The starting design is a 76-residue minibinder with two strands and two helices, set against a YecA family protein from Inhella. Every structure and every effect on binding described here is computed, not measured.

Target: MQLPHYQANGPIDPLSDEELGELDDALTDLPRGDALNIEALDGYLCALLLAPQPVAQVAPEVWMPPIWGGDAPDPFASGKQRKRAVLAILRHLRALDADLHDHPERWEPILSLAEDERGERVDATDWCAGFLLGMAVDAPGWSARTGEAAWQELMAAVQFLGADDEALSEADRQRRADLPEVDALSRRVPECVLALAAN

Starting design: MRRRLQLYLEDEDGEEIEIKFLPEDEIELDIAAARRALRRAFRRAGDTDEERFERLFEQAKEELRERFERLARRRR

Folding the sequences together gives this model.
Amino acid sequence: MQLPHYQANGPIDPLSDEELGELDDALTDLPRGDALNIEALDGYLCALLLAPQPVAQVAPEVWMPPIWGGDAPDPFASGKQRKRAVLAILRHLRALDADLHDHPERWEPILSLAEDERGERVDATDWCAGFLLGMAVDAPGWSARTGEAAWQELMAAVQFLGADDEALSEADRQRRADLPEVDALSRRVPECVLALAAN
Amino acid sequence: MRRRLQLYLEDEDGEEIEIKFLPEDEIELDIAAARRALRRAFRRAGDTDEERFERLFEQAKEELRERFERLARRRR
């Protein structure tokens, strides 16, 4: 069954909070356990939208299957479940596109939030992991942006927060266990994304 | 900022389980979402201990009730 192309001029129909939760459940309930959760998906799609290659020009067979861990084999229990997930992803992508490019003051990422005696702690590690995965779709385009200050600032946080444990030094793995440091860096991610989008 | 709520649950042996879900700011819906998230965590770990599940789920419910009480105070 052929995947639809992203239509950058299509209608804006954002997912409600309930619909976002349903998509999160649908992806995280897939049996292989390697699908992106909603935070990582949000970061993945953001990277696609900030990449120099327009998402509408990328074949959907290149950028969609990584969201659910690939099609070998197809992880969905039915074509109906697959279609629902595909359509929800496209709706979210369209809404992100509109926010990032037309209304950046409205844009907000989907991040983890925990509480302790001192208040709320933000954790962007899943979001950043998804962002890194999304950058791979247009790796040559991103290579052309490495000289921008906004890129360098974003990547300092994203590469640290989003890296697999095996890719980090022992010192950095210990730093990433430090919840106050993760919170501080995570709170900088939205600012860095907006700075990058403005270029 | 849209937020996935992150809860850390700890059993009597000190073993920590993390669950995450998108809150809907209605306690019964959030309790149901937490139960589903905990079931997923148990399934992936191959954990079939129903008594352990119920103890951790009671902890999750208590944390959600405390969160709702804090949110209600902030809206006053």
């Amino acid at each position: 069954m052929q995947l639809p192309h992203y239509q950058a001029n299509g209608p804006i129909d954002p997912l409600s909070d309930e619909e976002l939760g349903e998509l999160d459940d649908a992806l995280t309930d897939l049996p292989r356990g390697d699908a992106l959760n909603i935070e990582a998906l949000d970061g993945y799609l953001c990277a696609l939208l900030l990449a120099p290659q327009p998402v509408a020009q990328v074949a959907p067979e290149v950028w969609m299957p990584p969201i659910w861990g690939g099609d070998a084999p197809d992880p969905f229990a039915s074509g109906k479940q697959r279609k629902r997930a595909v359509l929800a992803i496209l709706r979210h992508l369209r809404a992100l596109d509109a926010d990032l490019h037309d209304h950046p003051e409205r844009w907000e990422p989907i991040l983890s939030l925990a509480e302790d005696e001192r208040g709320e702690r933000v954790d962007a590690t899943d979001w950043c992991a998804g962002f890194l995965l999304g950058m791979a779709v247009d790796a040559p385009g991103w290579s052309a942006r490495t000289g921008e200050a906004a890129w360098q600032e974003l990547m300092a946080a994203v590469q640290f927060l989003g890296a697999d444990d095996e890719a980090l030094s022992e010192a950095d793995r210990q730093r990433r266990a430090d919840l106050p440091e993760v919170d501080a860096l995570s709170r900088r991610v939205p600012e860095c994304v907006l700075a990058l989008a403005a270029n | 900022m849209r937020r996935r709520l992150q809860l850390y649950l700890e059993d009597e042996d000190g073993e920590e389980i993390e669950i995450k879900f998108l809150p809907e700011d209605e306690i019964e819906l959030d309790i149901a979402a937490a139960r589903r998230a905990l079931r997923r965590a148990f399934r992936r770990a191959g954990d079939t201990d129903e008594e352990r599940f119920e103890r951790l789920f009671e902890q999750a419910k208590e944390e959600l009730r405390e969160r709702f009480e804090r949110l209600a105070r902030r809206r006053r």

The binder's first strand pairs with a target strand through backbone hydrogen bonds to Leu111 and Leu113. Arginines on its first helix face the target's Asp25, Thr28 and Asp29, while others on its second helix reach Glu115 and Glu120. Each design below modifies the baseline, meaning the best design so far.

## Proline in the second strand

How does E18P affect predicted binding? It makes it less favorable, and the baseline stays.

The binder's Glu18 has no steady target contact, and the variant has no reliable pose to inspect. Proline lacks a backbone NH and restricts backbone angles, so it may disturb the strand itself.

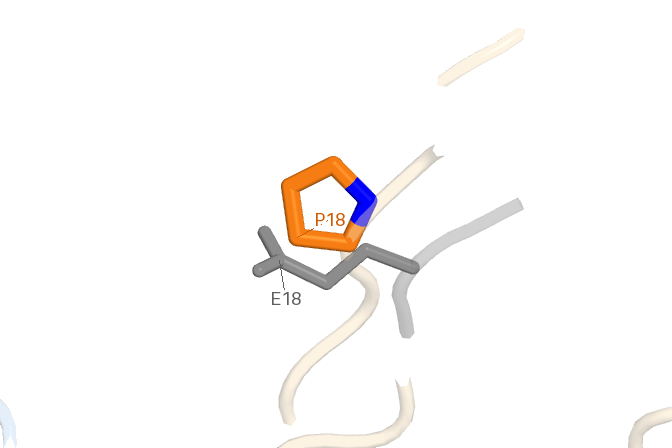
E18P, with no target residue near enough to draw; close-ups show old side chains in gray, new ones in orange and target residues in blue. Dashes in these pictures mark polar contacts in a single prediction; the text counts only contacts that most of the models share.

## Two charges removed

What is the expected outcome of R4V+E24Q? Binding likely improves, and this becomes the baseline.

The binder's Arg4 forms salt bridges with the target's Asp24 and Glu39. Valine gives those up but keeps the backbone pairing and still rests against Glu39, which gains a salt bridge from the binder's Lys20. In a loop, the binder's Glu24 sits near the target's like-charged Glu18, whereas glutamine hydrogen-bonds to the backbone of the target's Asp17. Valine's preference for strands and the relief of repulsion could each help.

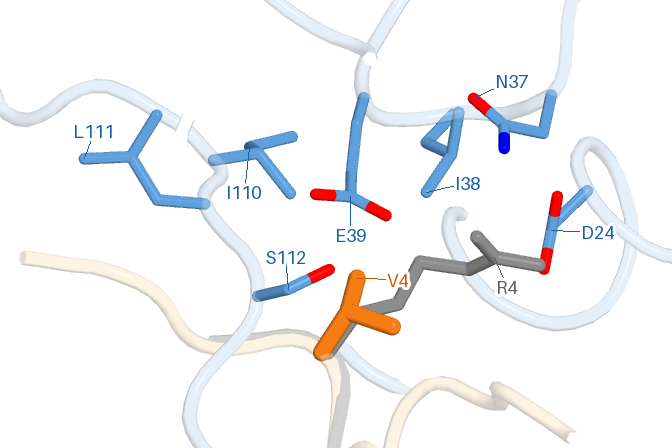
R4V beside the target's Asp24, Asn37, Glu39 and Leu111.

## Larger side chains at 4 and 24

Is V4L+Q24Y predicted to be the better binder? No, it is predicted to be worse, and neither change is kept.

The binder's Leu4 adds contacts with the target's Ile38 and Ser112. Tyr24, however, loses glutamine's hydrogen bond and only grazes the target's Glu18. That loss, or leucine's weaker strand preference, may outweigh the extra packing.

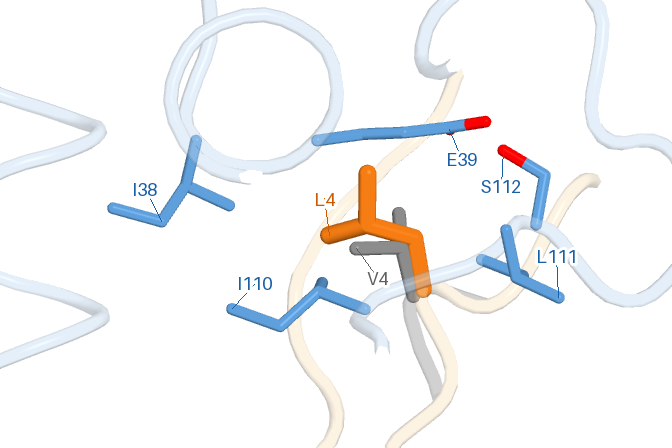
V4L near the target's Ile38, Glu39 and Ser112.

## A loop and the tail

Should D47V+R75A bind more or less avidly than the baseline? Much less avidly, by prediction, so both changes are dropped.

Neither the binder's Asp47, in the loop between the helices, nor Arg75, near its end, steadily touches the target. The variant cannot be placed with confidence, and contacts offer no explanation. An effect on the binder's fold is possible.

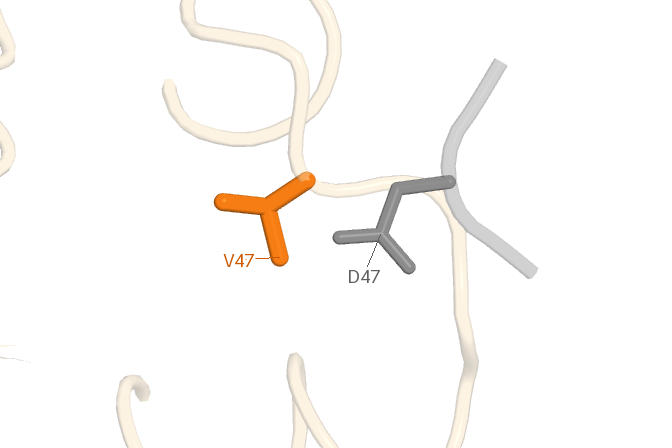
D47V laid onto the earlier pose, with no target residue near enough to draw.

## Valine in the pairing strand

What does R3V do to predicted affinity? It raises it, giving a new baseline.

In the preceding baseline, the binder's Arg3 lies against the target's Leu113 and no longer has its original salt bridge to Glu120. Valine keeps the Leu113 contact and adds none. A branched, nonpolar side chain plausibly suits both the strand and its leucine neighbor better.

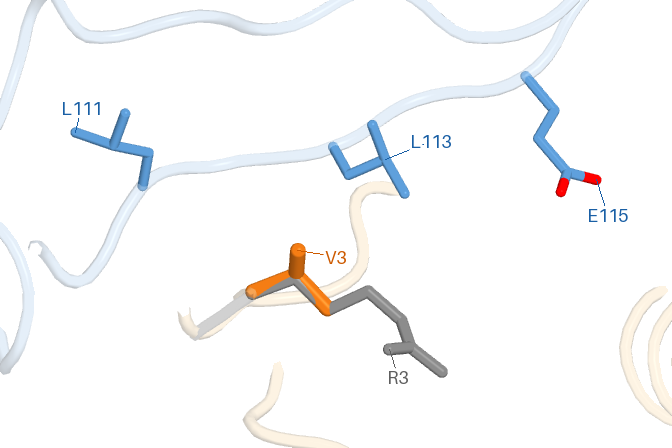
R3V with the target's Leu111, Leu113 and Glu115.

## Strand and helix together

Would ordering Q6F+R40Q give a better binder? No, the prediction is a far worse one, and the baseline holds.

Like glutamine, the binder's Phe6 touches the target's Ser112 and Ala114, and it adds a backbone bond to Glu115. But the binder's Lys20 trades its links to Glu39, Ser112 and Asp126 for a salt bridge to the target's Asp24. On the first helix, Arg40 bridges the target's Asp25 and Asp29 and bonds to Thr28, while glutamine manages only a hydrogen bond to Asp25. Either disruption could be costly.

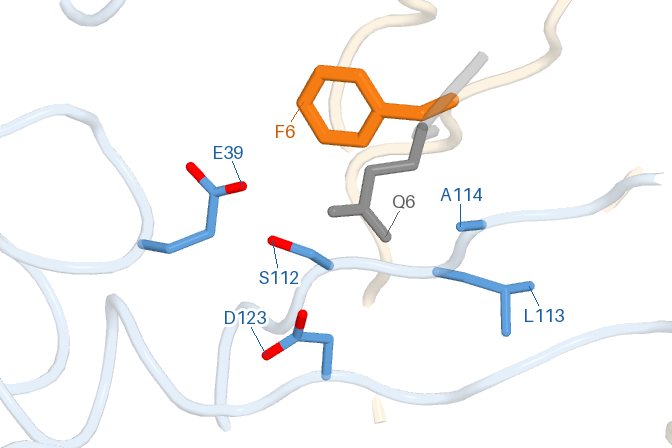
Q6F among the target's Glu39, Ser112, Ala114 and Asp123.

## Methionine at 6

How does computed binding respond to Q6M? It is essentially unaffected, so glutamine stays.

The binder's Met6 preserves the backbone pairing and the contacts with the target's Ser112 and Ala114, and also reaches Asp123. This site seems to accept a flexible chain of about glutamine's size, polar or not.

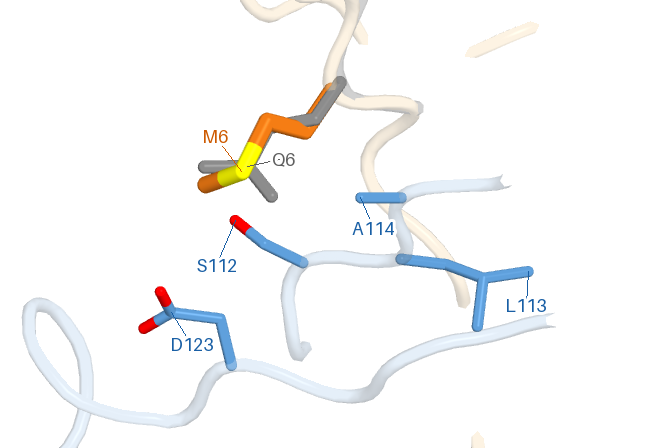
Q6M beside the target's Ser112, Ala114 and Asp123.

## A ring and a positive charge

What should we expect from Q6F+Q24R? Binding is likely to be greatly impaired, and the pair is discarded.

Here the binder's Phe6 loses touch with the target's Ser112. Arg24 gives up glutamine's hydrogen bonds to the backbone of the target's Asp17 and Glu18, lying against Glu18 without a salt bridge. Both designs containing Phe6 fare much worse, which suggests a rigid ring fits poorly, though it is never tested alone.

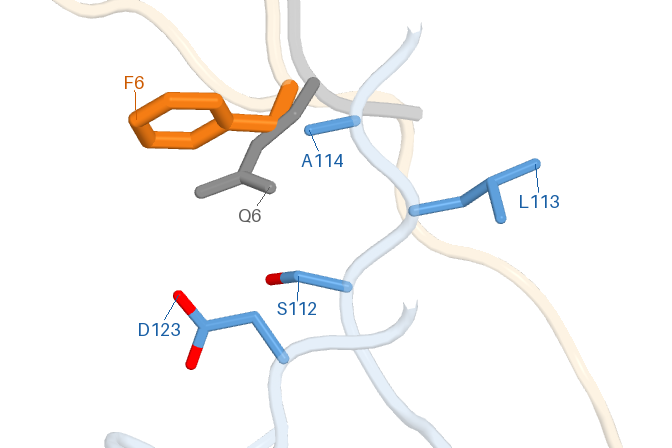
Q6F with the target's Ser112, Leu113, Ala114 and Asp123.

## Positions 10 and 22

Does E10P+L22V come out as the better predicted binder? Yes, and both changes are carried forward.

Position 10, on the binder's first strand, has no steady target contact before or after. In the loop, Leu22 touches the target's Asp17 and Leu20, while the smaller valine settles against Leu20 and Gly21. The binder's Gln24 moves to the target's Glu18, losing its hydrogen bond to Asp17, so that bond appears dispensable. The gain could come from a snugger loop or a backbone stiffened by proline.

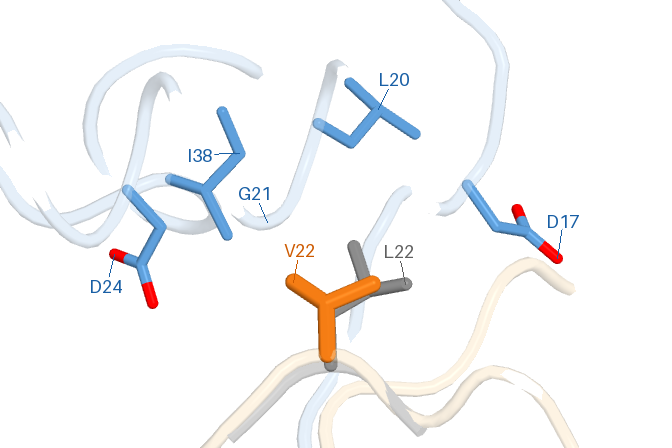
L22V near the target's Asp17, Leu20 and Gly21.

## Two conservative swaps

Is F21Y+R36K expected to bind more or less avidly? Less avidly, leaving the baseline in place.

The binder's Phe21 just brushes the target's Asp24, and tyrosine makes no steady contact. Lys36 retains arginine's salt bridge to the target's Asp25. These small differences do not clearly explain the drop.

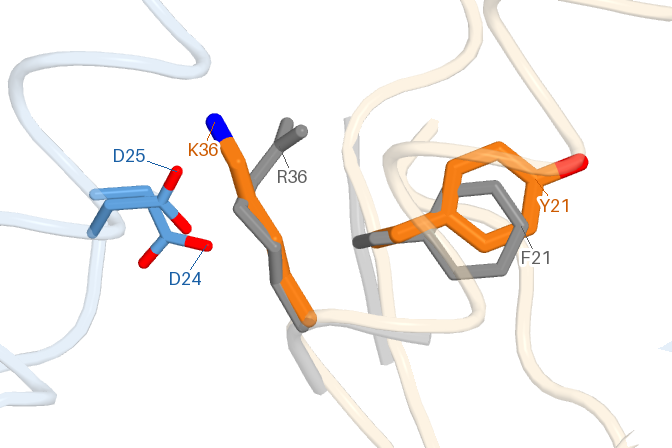
R36K and F21Y with the target's Asp24 and Asp25.

## An arginine on each helix

What happens to modelled affinity with R40Q+R70H? It falls, so both arginines stay.

The binder's Gln40 hydrogen-bonds to the target's Asp25, Thr28 and Asp29, but cannot form salt bridges. His70 loses arginine's bridge to Glu115, and the binder's Arg74 also lets go of Glu120. Neutral hydrogen bonds are probably a poor substitute for charge on this acidic surface, though the two changes cannot be separated.

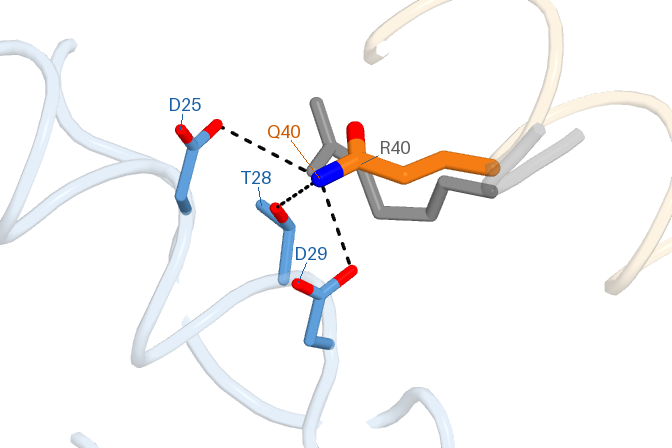
R40Q facing the target's Asp25, Thr28 and Asp29.

## A hydroxyl on the second helix

Would F57Y be a better binder to order? No, it is predicted to be equivalent, and it is not adopted.

Neither ring at binder position 57 makes steady contact with the target, and the added hydroxyl appears to be tolerated.

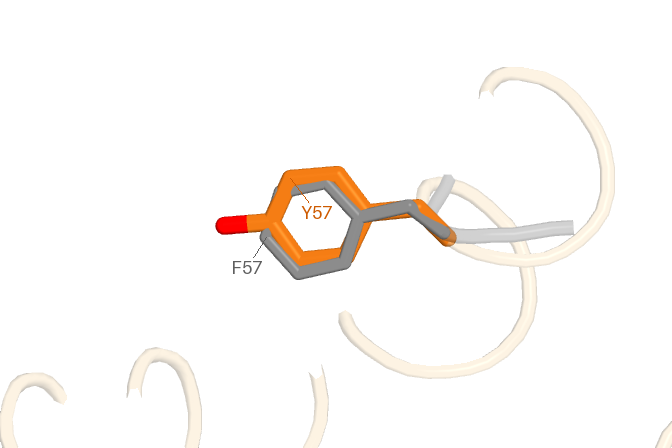
F57Y, with no target residue near enough to draw.

## Hydrophobic replacements for arginine

How favorable is predicted binding after R2F+R44L? Far less so than for the baseline, which stands.

The binder's Arg2 forms a salt bridge with the target's Asp17 and lies along Glu108 and Ile110, while Arg44 hydrogen-bonds to the backbone of Thr28. The variant yields no trustworthy pose. Neither new side chain can supply those polar bonds, which may explain the drop.

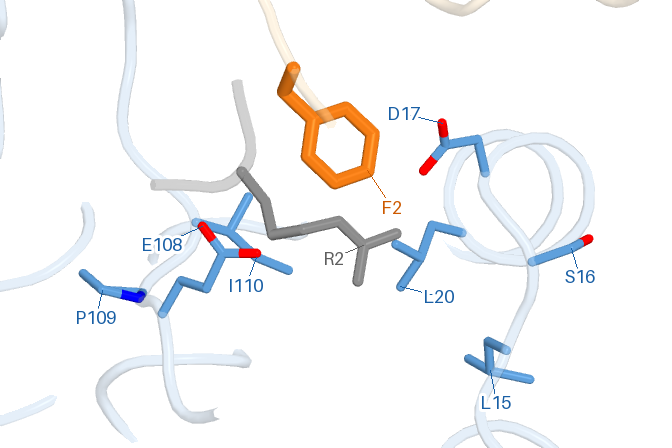
R2F laid onto the earlier pose, near the target's Asp17, Glu108 and Ile110.

## Position 18 in a new background

What is the outlook for E18P on the current baseline? Binding is likely much impaired, and glutamate stays.

This time there is a pose. The binder's Pro18 makes no steady target contact, and the only contact lost is the bridge from its Arg74 to the target's Glu120. That seems too little to account for the drop, again suggesting trouble within the binder's strand.

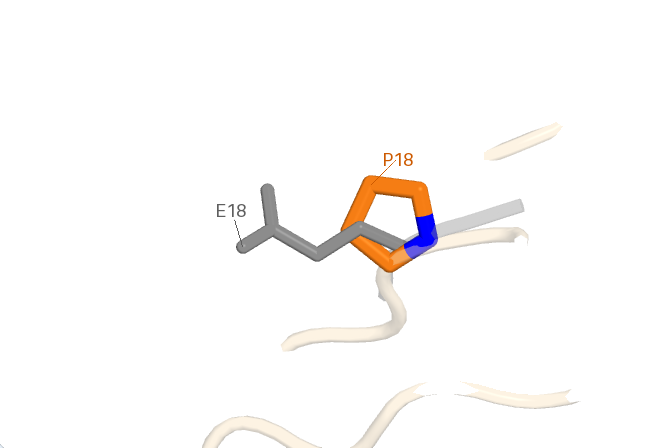
E18P with the old binder laid onto the new pose and no target residue near enough to draw.

## Positions 27 and 67

Is I27V+R67Y predicted to bind better? No, about the same, so the baseline is unchanged.

Binder position 27 has no steady target contact either way. Tyr67 packs against the target's Glu115 where arginine makes a salt bridge, and the binder's Arg74 picks up a bridge to Glu115, perhaps compensating.

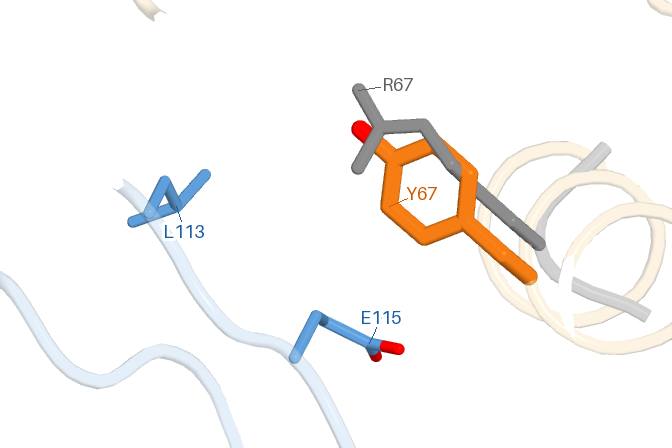
R67Y beside the target's Leu113 and Glu115.

## The resulting binder

The best design carries R3V+R4V+E10P+L22V+E24Q. It is predicted to bind far better than the start, with a confidently modelled interface.

Final design: MRVVLQLYLPDEDGEEIEIKFVPQDEIELDIAAARRALRRAFRRAGDTDEERFERLFEQAKEELRERFERLARRRR

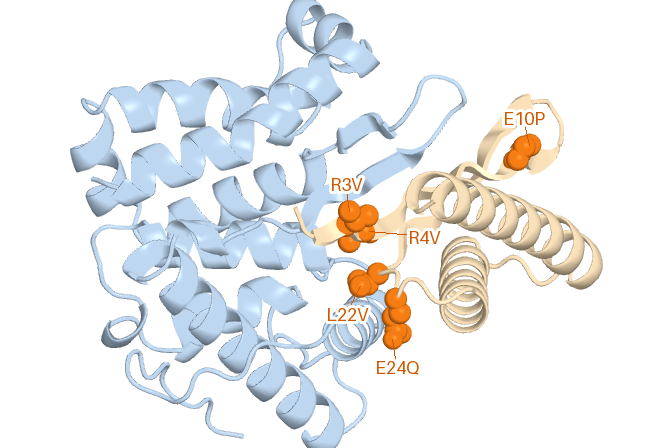
The final complex, with the target pale blue, the binder pale orange and side chains that differ from the start as orange spheres.

## What this target wants

The predictions favor a binder strand paired with the target's Leu111 and Leu113, with valines at binder positions 3 and 4 and a flexible glutamine or methionine at 6. In the binder's loop, they favor a compact Val22 against the target's Leu20 and Gly21, and a neutral Gln24 beside its Glu18. Of the retained changes, only Val3 shows its benefit in isolation.

Around that strand, the favored designs meet acidic target residues with positive charge: Arg2 at Asp17, Lys20 at Glu39 and Asp126, Arg36, Arg40 and Arg43 at Asp25 and Asp29, and the second helix's arginines at Glu115 and Glu120. Arg67 appears replaceable.

The predictions most clearly disfavor proline at binder position 18. Paired changes also caution against phenylalanine at 6, tyrosine or arginine at 24, and removing the arginines at 2, 40, 44 or 70. Even residues away from the interface, such as Asp47 and Arg75, should not be assumed free to change.